Side-chain preferences of an antibody Fv against a Thermotogota eL8-family protein

The starting design was an antibody Fv modelled with its heavy-chain CDR-H3 lying along a strand of the target, a ribosomal protein eL8/eL30/eS12/Gadd45 domain-containing protein from Thermotogota. All structures and binding effects described here were computed, and none was measured.

Target sequence: MNEKKILSYLGFARKANRIVFGKEMIRSYLRENRRKKVLIVASDTSDSIKLDWRKRCQSHGAFYVELEHTNKLNLARAVGLNNISAIGITDEGLAAEIIKLVRPGGEDNAKDQSV

Starting design: VH: EVQLVESGGGLVQPGGSLRLSCAASGFKFMLGKMNWVRQAPGKGLEWVGEIDFLSPPTTTHYAESVKGRFTISRDDSKNSLYLQMNSLKTEDTAVYYCARFLYNIFIVGKKDGYKDPWGQGTTVTVSS VL: DIVMTQTPLSLSVTPGQPASISCKSSQSLVNKYGNTHLNWVLQKPGQSPQRLIYEAEYRDSGVPDRFSGSGSGTDFTLKISRVEAEDVGVYYCMQGRELPTFGQGTKLEIK

Predicted starting complex, target first:
């Protein structure tokens, strides 16, 4: 499932110290003039918080990725942290790989590329 | 499945009014901007206006050709949006589509959440 | 408003041959984050429009790989490597960099 692969990439980003978490740090990250901004949001995040993050991602040209089966607890465990609802990625390469997995047509394209 | 269905088209005289409806199903209503696009007979596509469901307060924008005459609104309880058309002109004769335009929003495992669906269209004829 | 100009406006192609459609915008469609706000939309005869290519180069779900999009800044191209009968329709480029606008459309017919 694509979510397991996404969590693996988040683990790599954490090891490289290339993640952002916490409301104010994510807001600051989204405002940066940076390419390939990606925000990953846990499945059990409230609808009001999801809508706020979608709006901010749209306004700042960031990709918004909402997980279907990974809750806050499991998202936090994937990066060795406590119960967190959203993670930004500051590594362009890892962000690009996640975007490839989630784009329309991405599953078909992902089968064409060896890991 | 993501689906948009327009209704309310018909024949109306110049200067008249008509209200179009667009009912949405199969997606979270608040995912992005909804749009009206029209196509005059034998012509290309023309954007009419948008409503942003993500912004409080809700914002709307319109093509210059319809500004002041057309109003887009929504009803969250019916998962619908509306196009109120006043002071209609013969140039407003077209098939009217509603469409969702999403940019950069993905829901994993639900590729339909990123789709930009278009409705089937409803025909408006403005003629004496 | 960003003006979108398509060429040609009409194309007649023998089945199996390539086709190419050009779209030029009056302003850059690339935002400061590197996102390119150019889509290709196909309207088949008697049908509603539907998205074919998004962000200039990415095929939507279910779109055959004989379709490809390319371009930068203000100049964009849609290519069909081998035209098939089902490809008949009108192709529009569309920008979302600011308030949406469409090209005039290119009608593709089979010779």
């Amino acid at each position: 499932m694509n979510e397991k692969k996404i969590l693996s990439y988040l683990g790599f980003a954490r090891k490289a110290n290339r993640i952002v978490f916490g409301k104010e740090m994510i807001r600051s990250y989204l405002r940066e003039n940076r390419r390939k901004k990606v925000l990953i949001v846990a499945s059990d995040t409230s609808d009001s918080i999801k809508l706020d993050w979608r709006k901010r991602c749209q306004s700042h040209g960031a990709f918004y990725v909402e997980l279907e089966h990974t809750n806050k607890l499991n998202l936090a465990r994937a990066v060795g942290l406590n119960n967190i609802s959203a993670i930004g990625i500051t590594d362009e390469g890892l962000a690009a790989e996640i975007i490839k997995l989630v784009r329309p047509g991405g599953e078909d394209n992902a089968k064409d590329q060896s890991v | 499945e993501v689906q948009l269905v327009e209704s309310g088209g018909g024949l109306v005289q110049p200067g008249g009014s008509l209200r179009l409806s667009c009912a949405a199903s199969g997606f979270k209503f608040m995912l992005g901007k909804m749009n009206w696009v029209r196509q005059a007979p034998g012509k290309g596509l023309e954007w009419v206006g948008e409503i942003d469901f993500l912004s409080p307060p809700t914002t709307t924008h319109y093509a210059e050709s319809v500004k002041g005459r057309f109003t887009i609104s929504r009803d969250d309880s019916k998962n619908s949006l509306y196009l109120q058309m006043n002071s209609l002109k013969t140039e407003d004769t077209a098939v009217y589509y509603c469409a969702r335009f999403l940019y950069n929003i993905f829901i994993v495992g639900k590729k339909d959440g990123y789709k930009d669906p278009w409705g089937q269209g409803t025909t408006v004829t403005v003629s004496s | 408003d960003i003006v979108m100009t398509q060429t040609p406006l009409s194309l007649s192609v023998t089945p199996g041959q390539p086709a190419s459609i050009s779209c030029k915008s009056s302003q850059s469609l690339v935002n400061k984050y590197g996102n390119t706000h150019l889509n290709w939309v196909l309207q088949k005869p008697g049908q509603s429009p539907q998205r074919l290519i998004y962000e200039a180069e990415y095929r939507d779900s279910g779109v055959p790989d004989r379709f490809s999009g390319s371009g930068s800044g203000t100049d964009f191209t849609l290519k069909i490597s081998r035209v098939e009968a089902e490809d008949v329709g009108v192709y529009y480029c569309m920008q979302g960099r600011e308030l949406p606008t469409f090209g005039q459309g290119t009608k593709l017919e089979i010779k």

Numbering is sequential along each chain. Antibody residues are marked heavy or light, and unmarked residues are the target's. Heavy N104, F106 and V108 formed backbone hydrogen bonds with the target strand at Y64 and E66. The other heavy loops rested on the helix bearing L51, R54 and K55, while the light chain met the loops around G61 and P104. Each round was compared with the reference, the best design up to that point, and only mutations that improved on it were carried forward.

Round 1 tested heavy I107H, and predicted affinity was far lower. The isoleucine had lain against E66, whereas the variant could not be placed reliably. A polar ring may fit poorly between the residues that pair with the target strand.

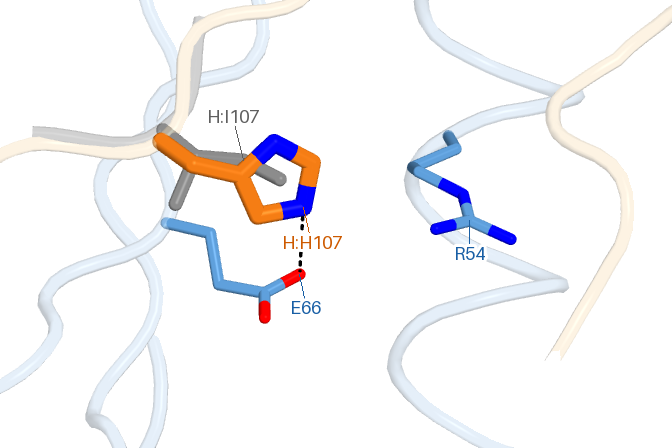
Heavy I107H near R54 and E66, with the old side chain gray, the new one orange and target residues blue. These views use one predicted model apiece and draw its polar contacts as dashes; some don't hold up in repeat predictions, and the text doesn't count them.

In round 2, heavy V108H was predicted to be strongly deleterious. Valine had packed against E3 and I6 while its backbone bonded to E66; histidine gave no dependable pose. The site probably suits a compact, hydrophobic, strand-favoring residue.

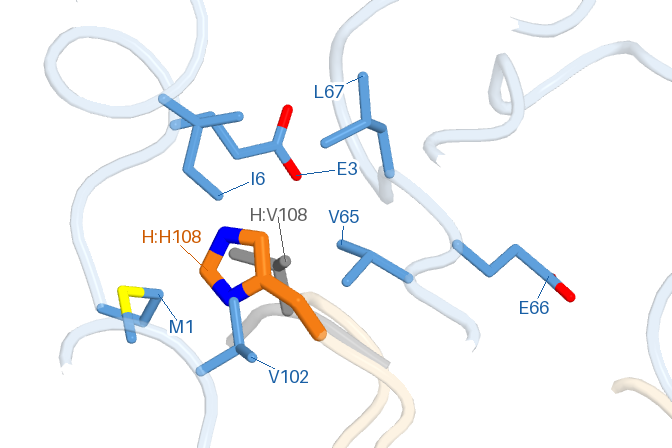
Heavy V108H among E3, I6, E66, L67 and V102.

Round 3 combined heavy K111Y with light E55Y and sharply lowered predicted affinity. The lysine had contacted E107, and the glutamate had grazed F63. Both charges gave way to bulky rings, but the resulting pose was uncertain and neither mutation could be singled out.

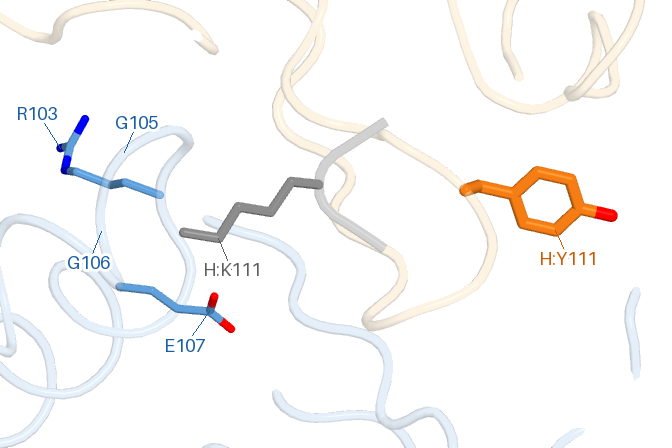
Heavy K111Y, with the variant laid onto the earlier pose, near R103, G105 and E107.

Heavy P56G and light S61T, in round 4, were predicted to be neutral. Glycine gave up the proline's marginal contact with K55, and threonine, which retains a hydroxyl, kept the hydrogen bond to the G105 backbone.

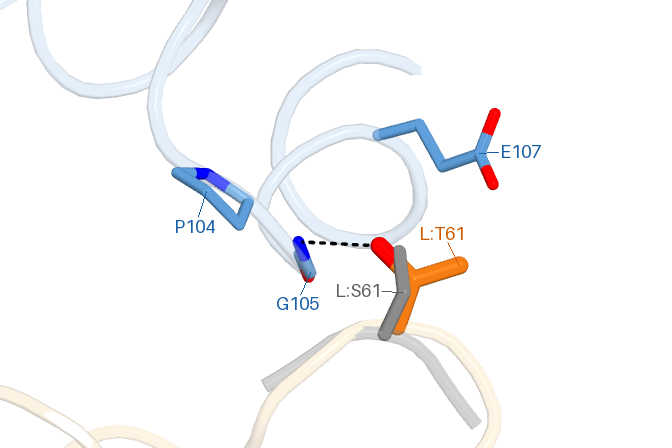
Light S61T beside P104, G105 and E107.

Round 5 paired light N35S with light Y54F, and predicted affinity was lower. The asparagine had hydrogen-bonded to the G61 backbone, and the tyrosine to that of P104. Serine is shorter and phenylalanine lacks the hydroxyl, but without a trustworthy pose the cause remained open.

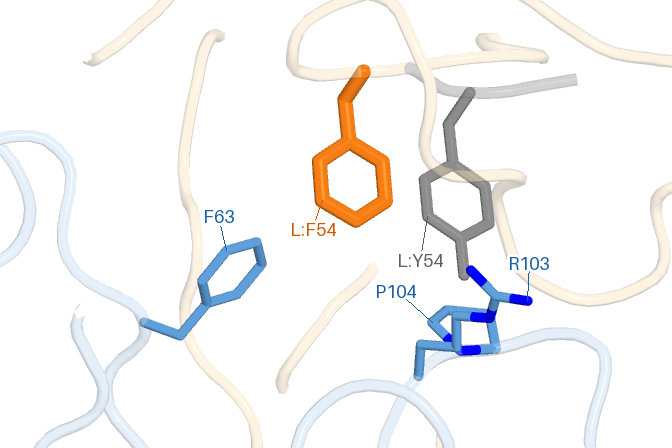
Light Y54F near F63, R103 and P104.

Round 6 introduced heavy G32N and heavy Y114N, which were predicted to be beneficial and entered the reference. Heavy N114 packed against P104, which the tyrosine had only skimmed, and the faint contact at heavy position 32 moved from Q58 to R54. Heavy M30 also gained contact with D47, and heavy L31 with K50 and L51. The pair may have seated CDR-H1 more closely on the helix.

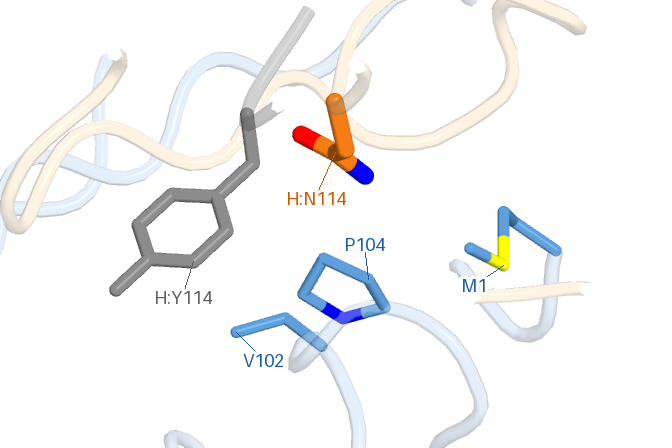
Heavy Y114N near M1, V102 and P104.

With heavy G109Y and light S61T in round 7, predicted affinity was about the same. Where glycine had scarcely reached the target, tyrosine hydrogen-bonded to E66 and lay against E66 and E68. Threonine kept the G105 bond, and heavy N32 gained one to R54. However, heavy F106 lost its packing with V65 and heavy V108 with I6, perhaps cancelling the gains.

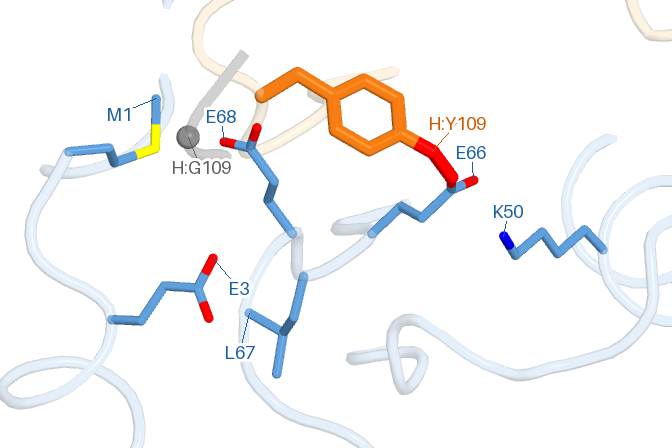
Heavy G109Y near E3, E66 and E68.

Round 8, light K32Y with light Y58Q, was predicted to be deleterious. The new tyrosine rested on N33, which lysine had only brushed, and glutamine still met R103. The cost may have arisen along the strand, where heavy F106 lost V65 and heavy V108 lost a backbone bond with E68.

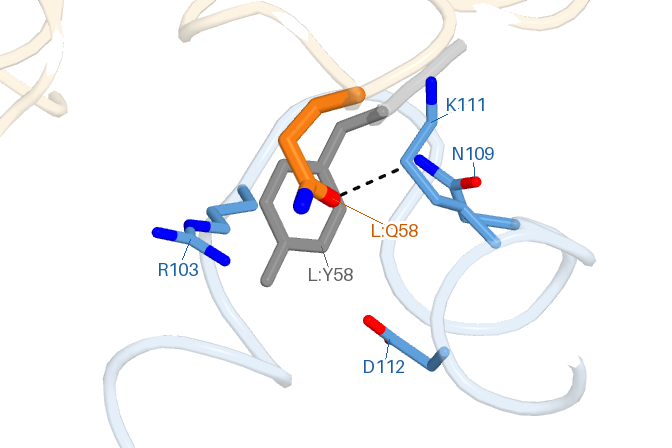
Light Y58Q near target residues R103, N109, K111 and D112.

Round 9 tested heavy F53P and heavy P56D; predicted affinity was higher, and both were carried forward. The new proline kept the phenylalanine's contact with L51 but not K55, and the aspartate made no lasting contact. Backbone-mediated bonds from heavy L31 to R54 and heavy V108 to E68 also disappeared. These contacts did not explain the gain, although relocating a proline could have reshaped CDR-H2.

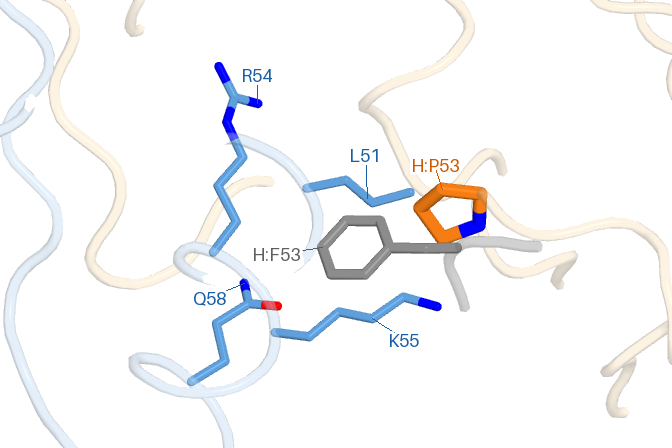
Heavy F53P beside L51, R54, K55 and Q58.

Light N35D, in round 10, was predicted to be neutral. In this reference the asparagine only grazed G61 and F63, and the similarly shaped aspartate did likewise.

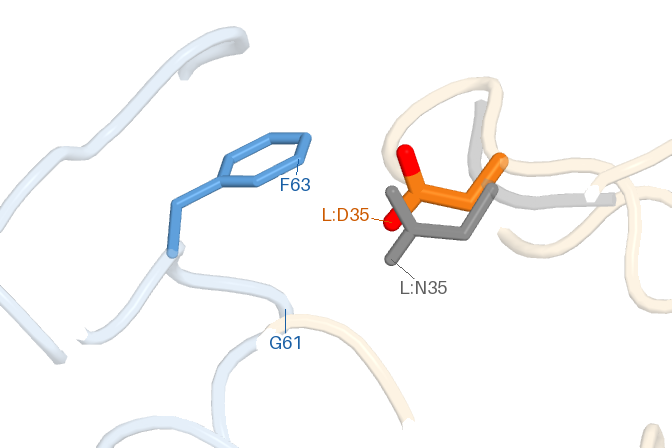
Light N35D beside G61 and F63.

Round 11 combined light N35H and light Y58F, leaving predicted affinity essentially unchanged. Histidine sat more fully against G61 and F63, while heavy P53 lost L51. Phenylalanine preserved the packing with R103, suggesting that this contact did not need the tyrosine hydroxyl.

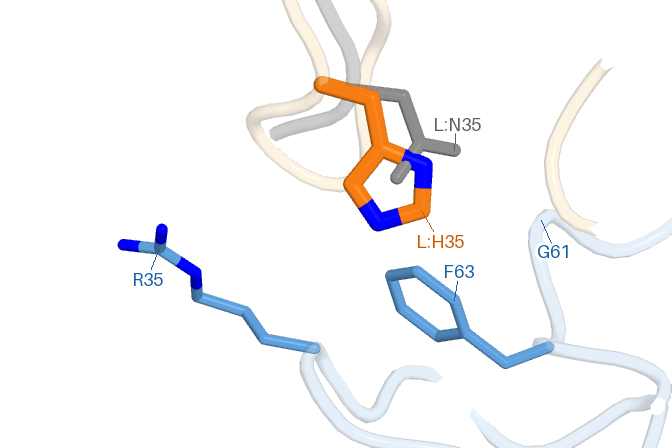
Light N35H near R35, G61 and F63.

In round 12, heavy L31I and heavy Y103H gave lower predicted affinity. Leucine had spanned D47, K50, L51 and R54, whereas isoleucine, which branches nearer the backbone, reached only L51 and R54. Histidine barely met Q58, losing the tyrosine's backbone-mediated hydrogen bond there. New bonds to R54 from heavy I31 and heavy N32 apparently did not compensate.

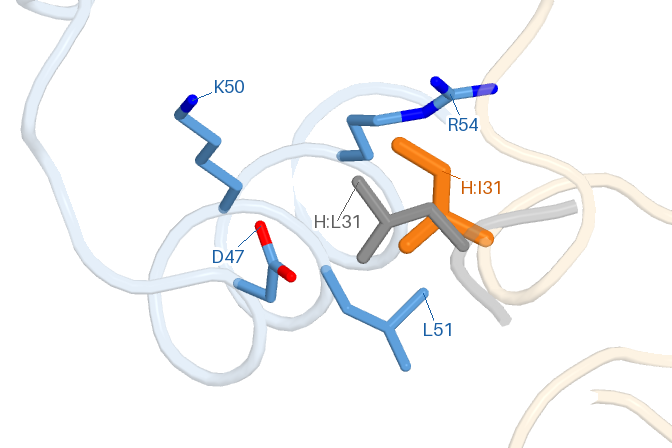
Heavy L31I beside D47, K50, L51 and R54.

Heavy K28N and heavy I105Y, in round 13, were predicted to be deleterious. The lysine's salt bridge with D47 became a hydrogen bond, and tyrosine only skimmed Y64 where isoleucine had packed against R54 and Y64. Heavy L31 exchanged its R54 packing for a hydrogen bond, heavy S55 gained a bond to K55, and heavy V108 lost L67. Either the lost charge or a poorly fitting ring could have been responsible.

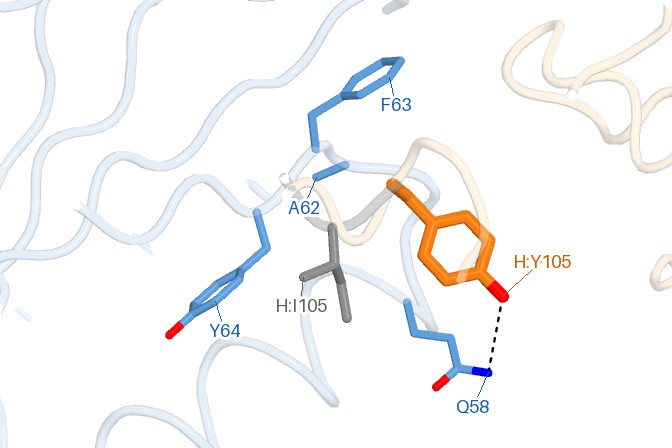
Heavy I105Y, with the old binder laid onto the new pose, near Q58, A62, F63 and Y64.

Round 14 tested heavy Y103H alone; predicted affinity was far higher, and the variant became the reference. Histidine lost the bond to Q58 and made no persistent contact, and heavy P53 left L51. Heavy L54, however, gained packing with R54 and Q58, and heavy L31 a backbone-mediated bond to R54. The smaller ring may have let neighboring loops settle onto the helix. Since round 12 began from the same reference, its loss pointed to heavy L31I.

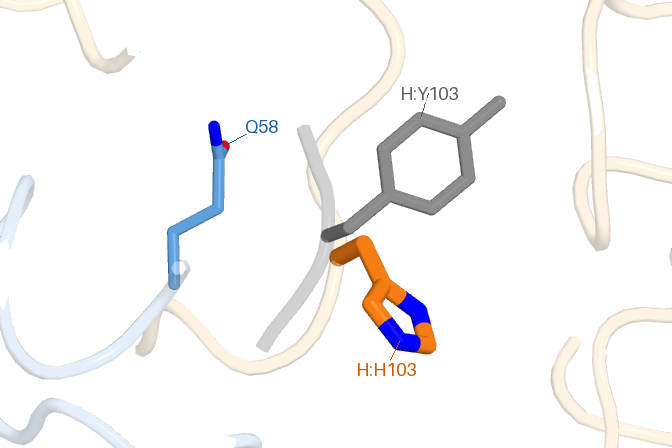
Heavy Y103H near Q58.

In round 15, light Y54M was predicted to be neutral. Methionine at this framework position kept the P104 packing without the hydrogen bond. Heavy F106 and heavy N114 lost P104, and light S61 its G105 bond, perhaps offset by light N35 meeting F63 and light Y58 bonding to R103.

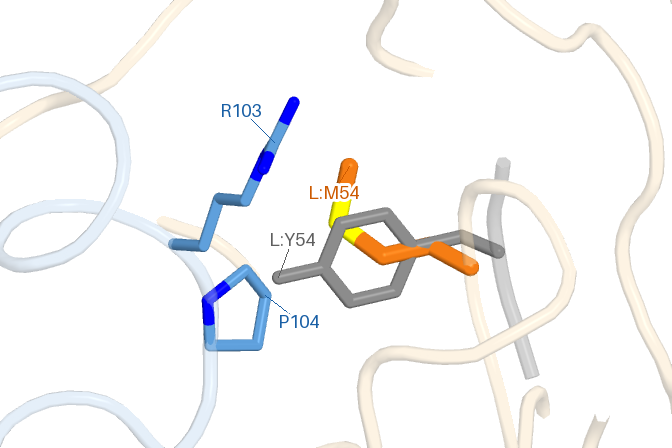
Light Y54M beside R103 and P104.

Round 16 paired heavy T58I with heavy N104G and was predicted to be strongly deleterious. Heavy position 58 had no stable contact in either form. Glycine kept the backbone bond with Y64 but lost the F63 packing, while heavy I107 lost E66 and heavy V108 its bond with E68. A more flexible CDR-H3 was a plausible cause, though the mutations were not separated.

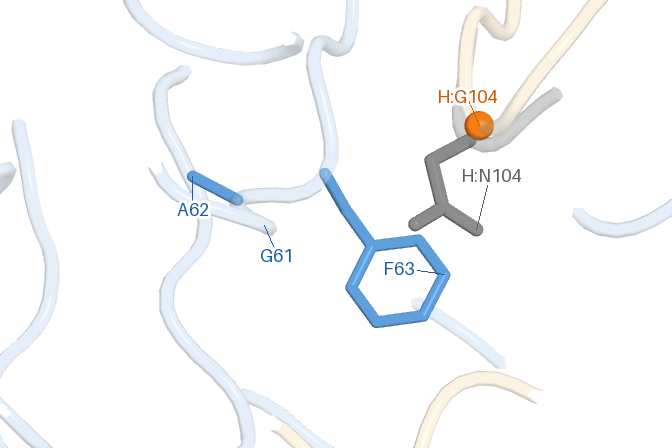
Heavy N104G beside G61, A62 and F63.

The best design was that of round 14, carrying heavy G32N, F53P, P56D, Y103H and Y114N. Its predicted affinity was far higher than that of the start, and its interface was modelled with confidence.

Final design: VH: EVQLVESGGGLVQPGGSLRLSCAASGFKFMLNKMNWVRQAPGKGLEWVGEIDPLSDPTTTHYAESVKGRFTISRDDSKNSLYLQMNSLKTEDTAVYYCARFLHNIFIVGKKDGNKDPWGQGTTVTVSS VL: DIVMTQTPLSLSVTPGQPASISCKSSQSLVNKYGNTHLNWVLQKPGQSPQRLIYEAEYRDSGVPDRFSGSGSGTDFTLKISRVEAEDVGVYYCMQGRELPTFGQGTKLEIK

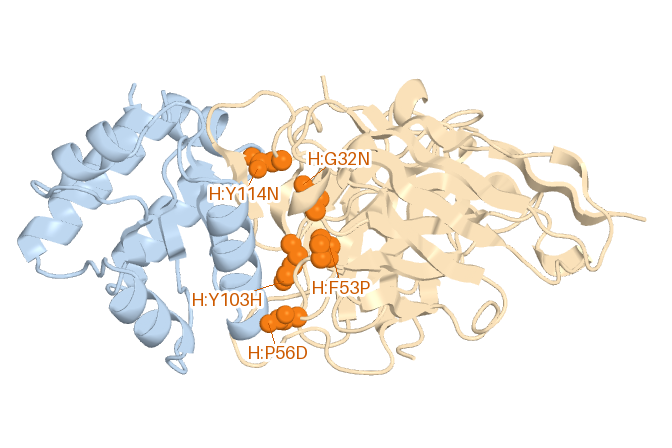
The final complex, with the target pale blue, the antibody pale orange and side chains that differ from the start as orange spheres.

Overall, the predictions favored a CDR-H3 whose backbone paired with Y64, E66 and E68. Its side chains were an asparagine against F63 (heavy N104), an aromatic ring reaching F63, V65 and V102 (heavy F106), and branched aliphatic residues at heavy positions 105, 107 and 108. On the helix, the favored design placed leucines at heavy positions 31 and 54 and a positive charge, heavy K28, opposite D47, with histidine preferred to tyrosine at heavy position 103. Light E55 formed a salt bridge with R103 and light Y58 packed against it, while light positions 35, 54 and 61 tolerated some substitution without gain. The predictions argued against histidine at heavy positions 107 and 108 and isoleucine at heavy position 31 and, less certainly because they came in pairs, against heavy N104G, heavy I105Y and the replacement of charged interface residues.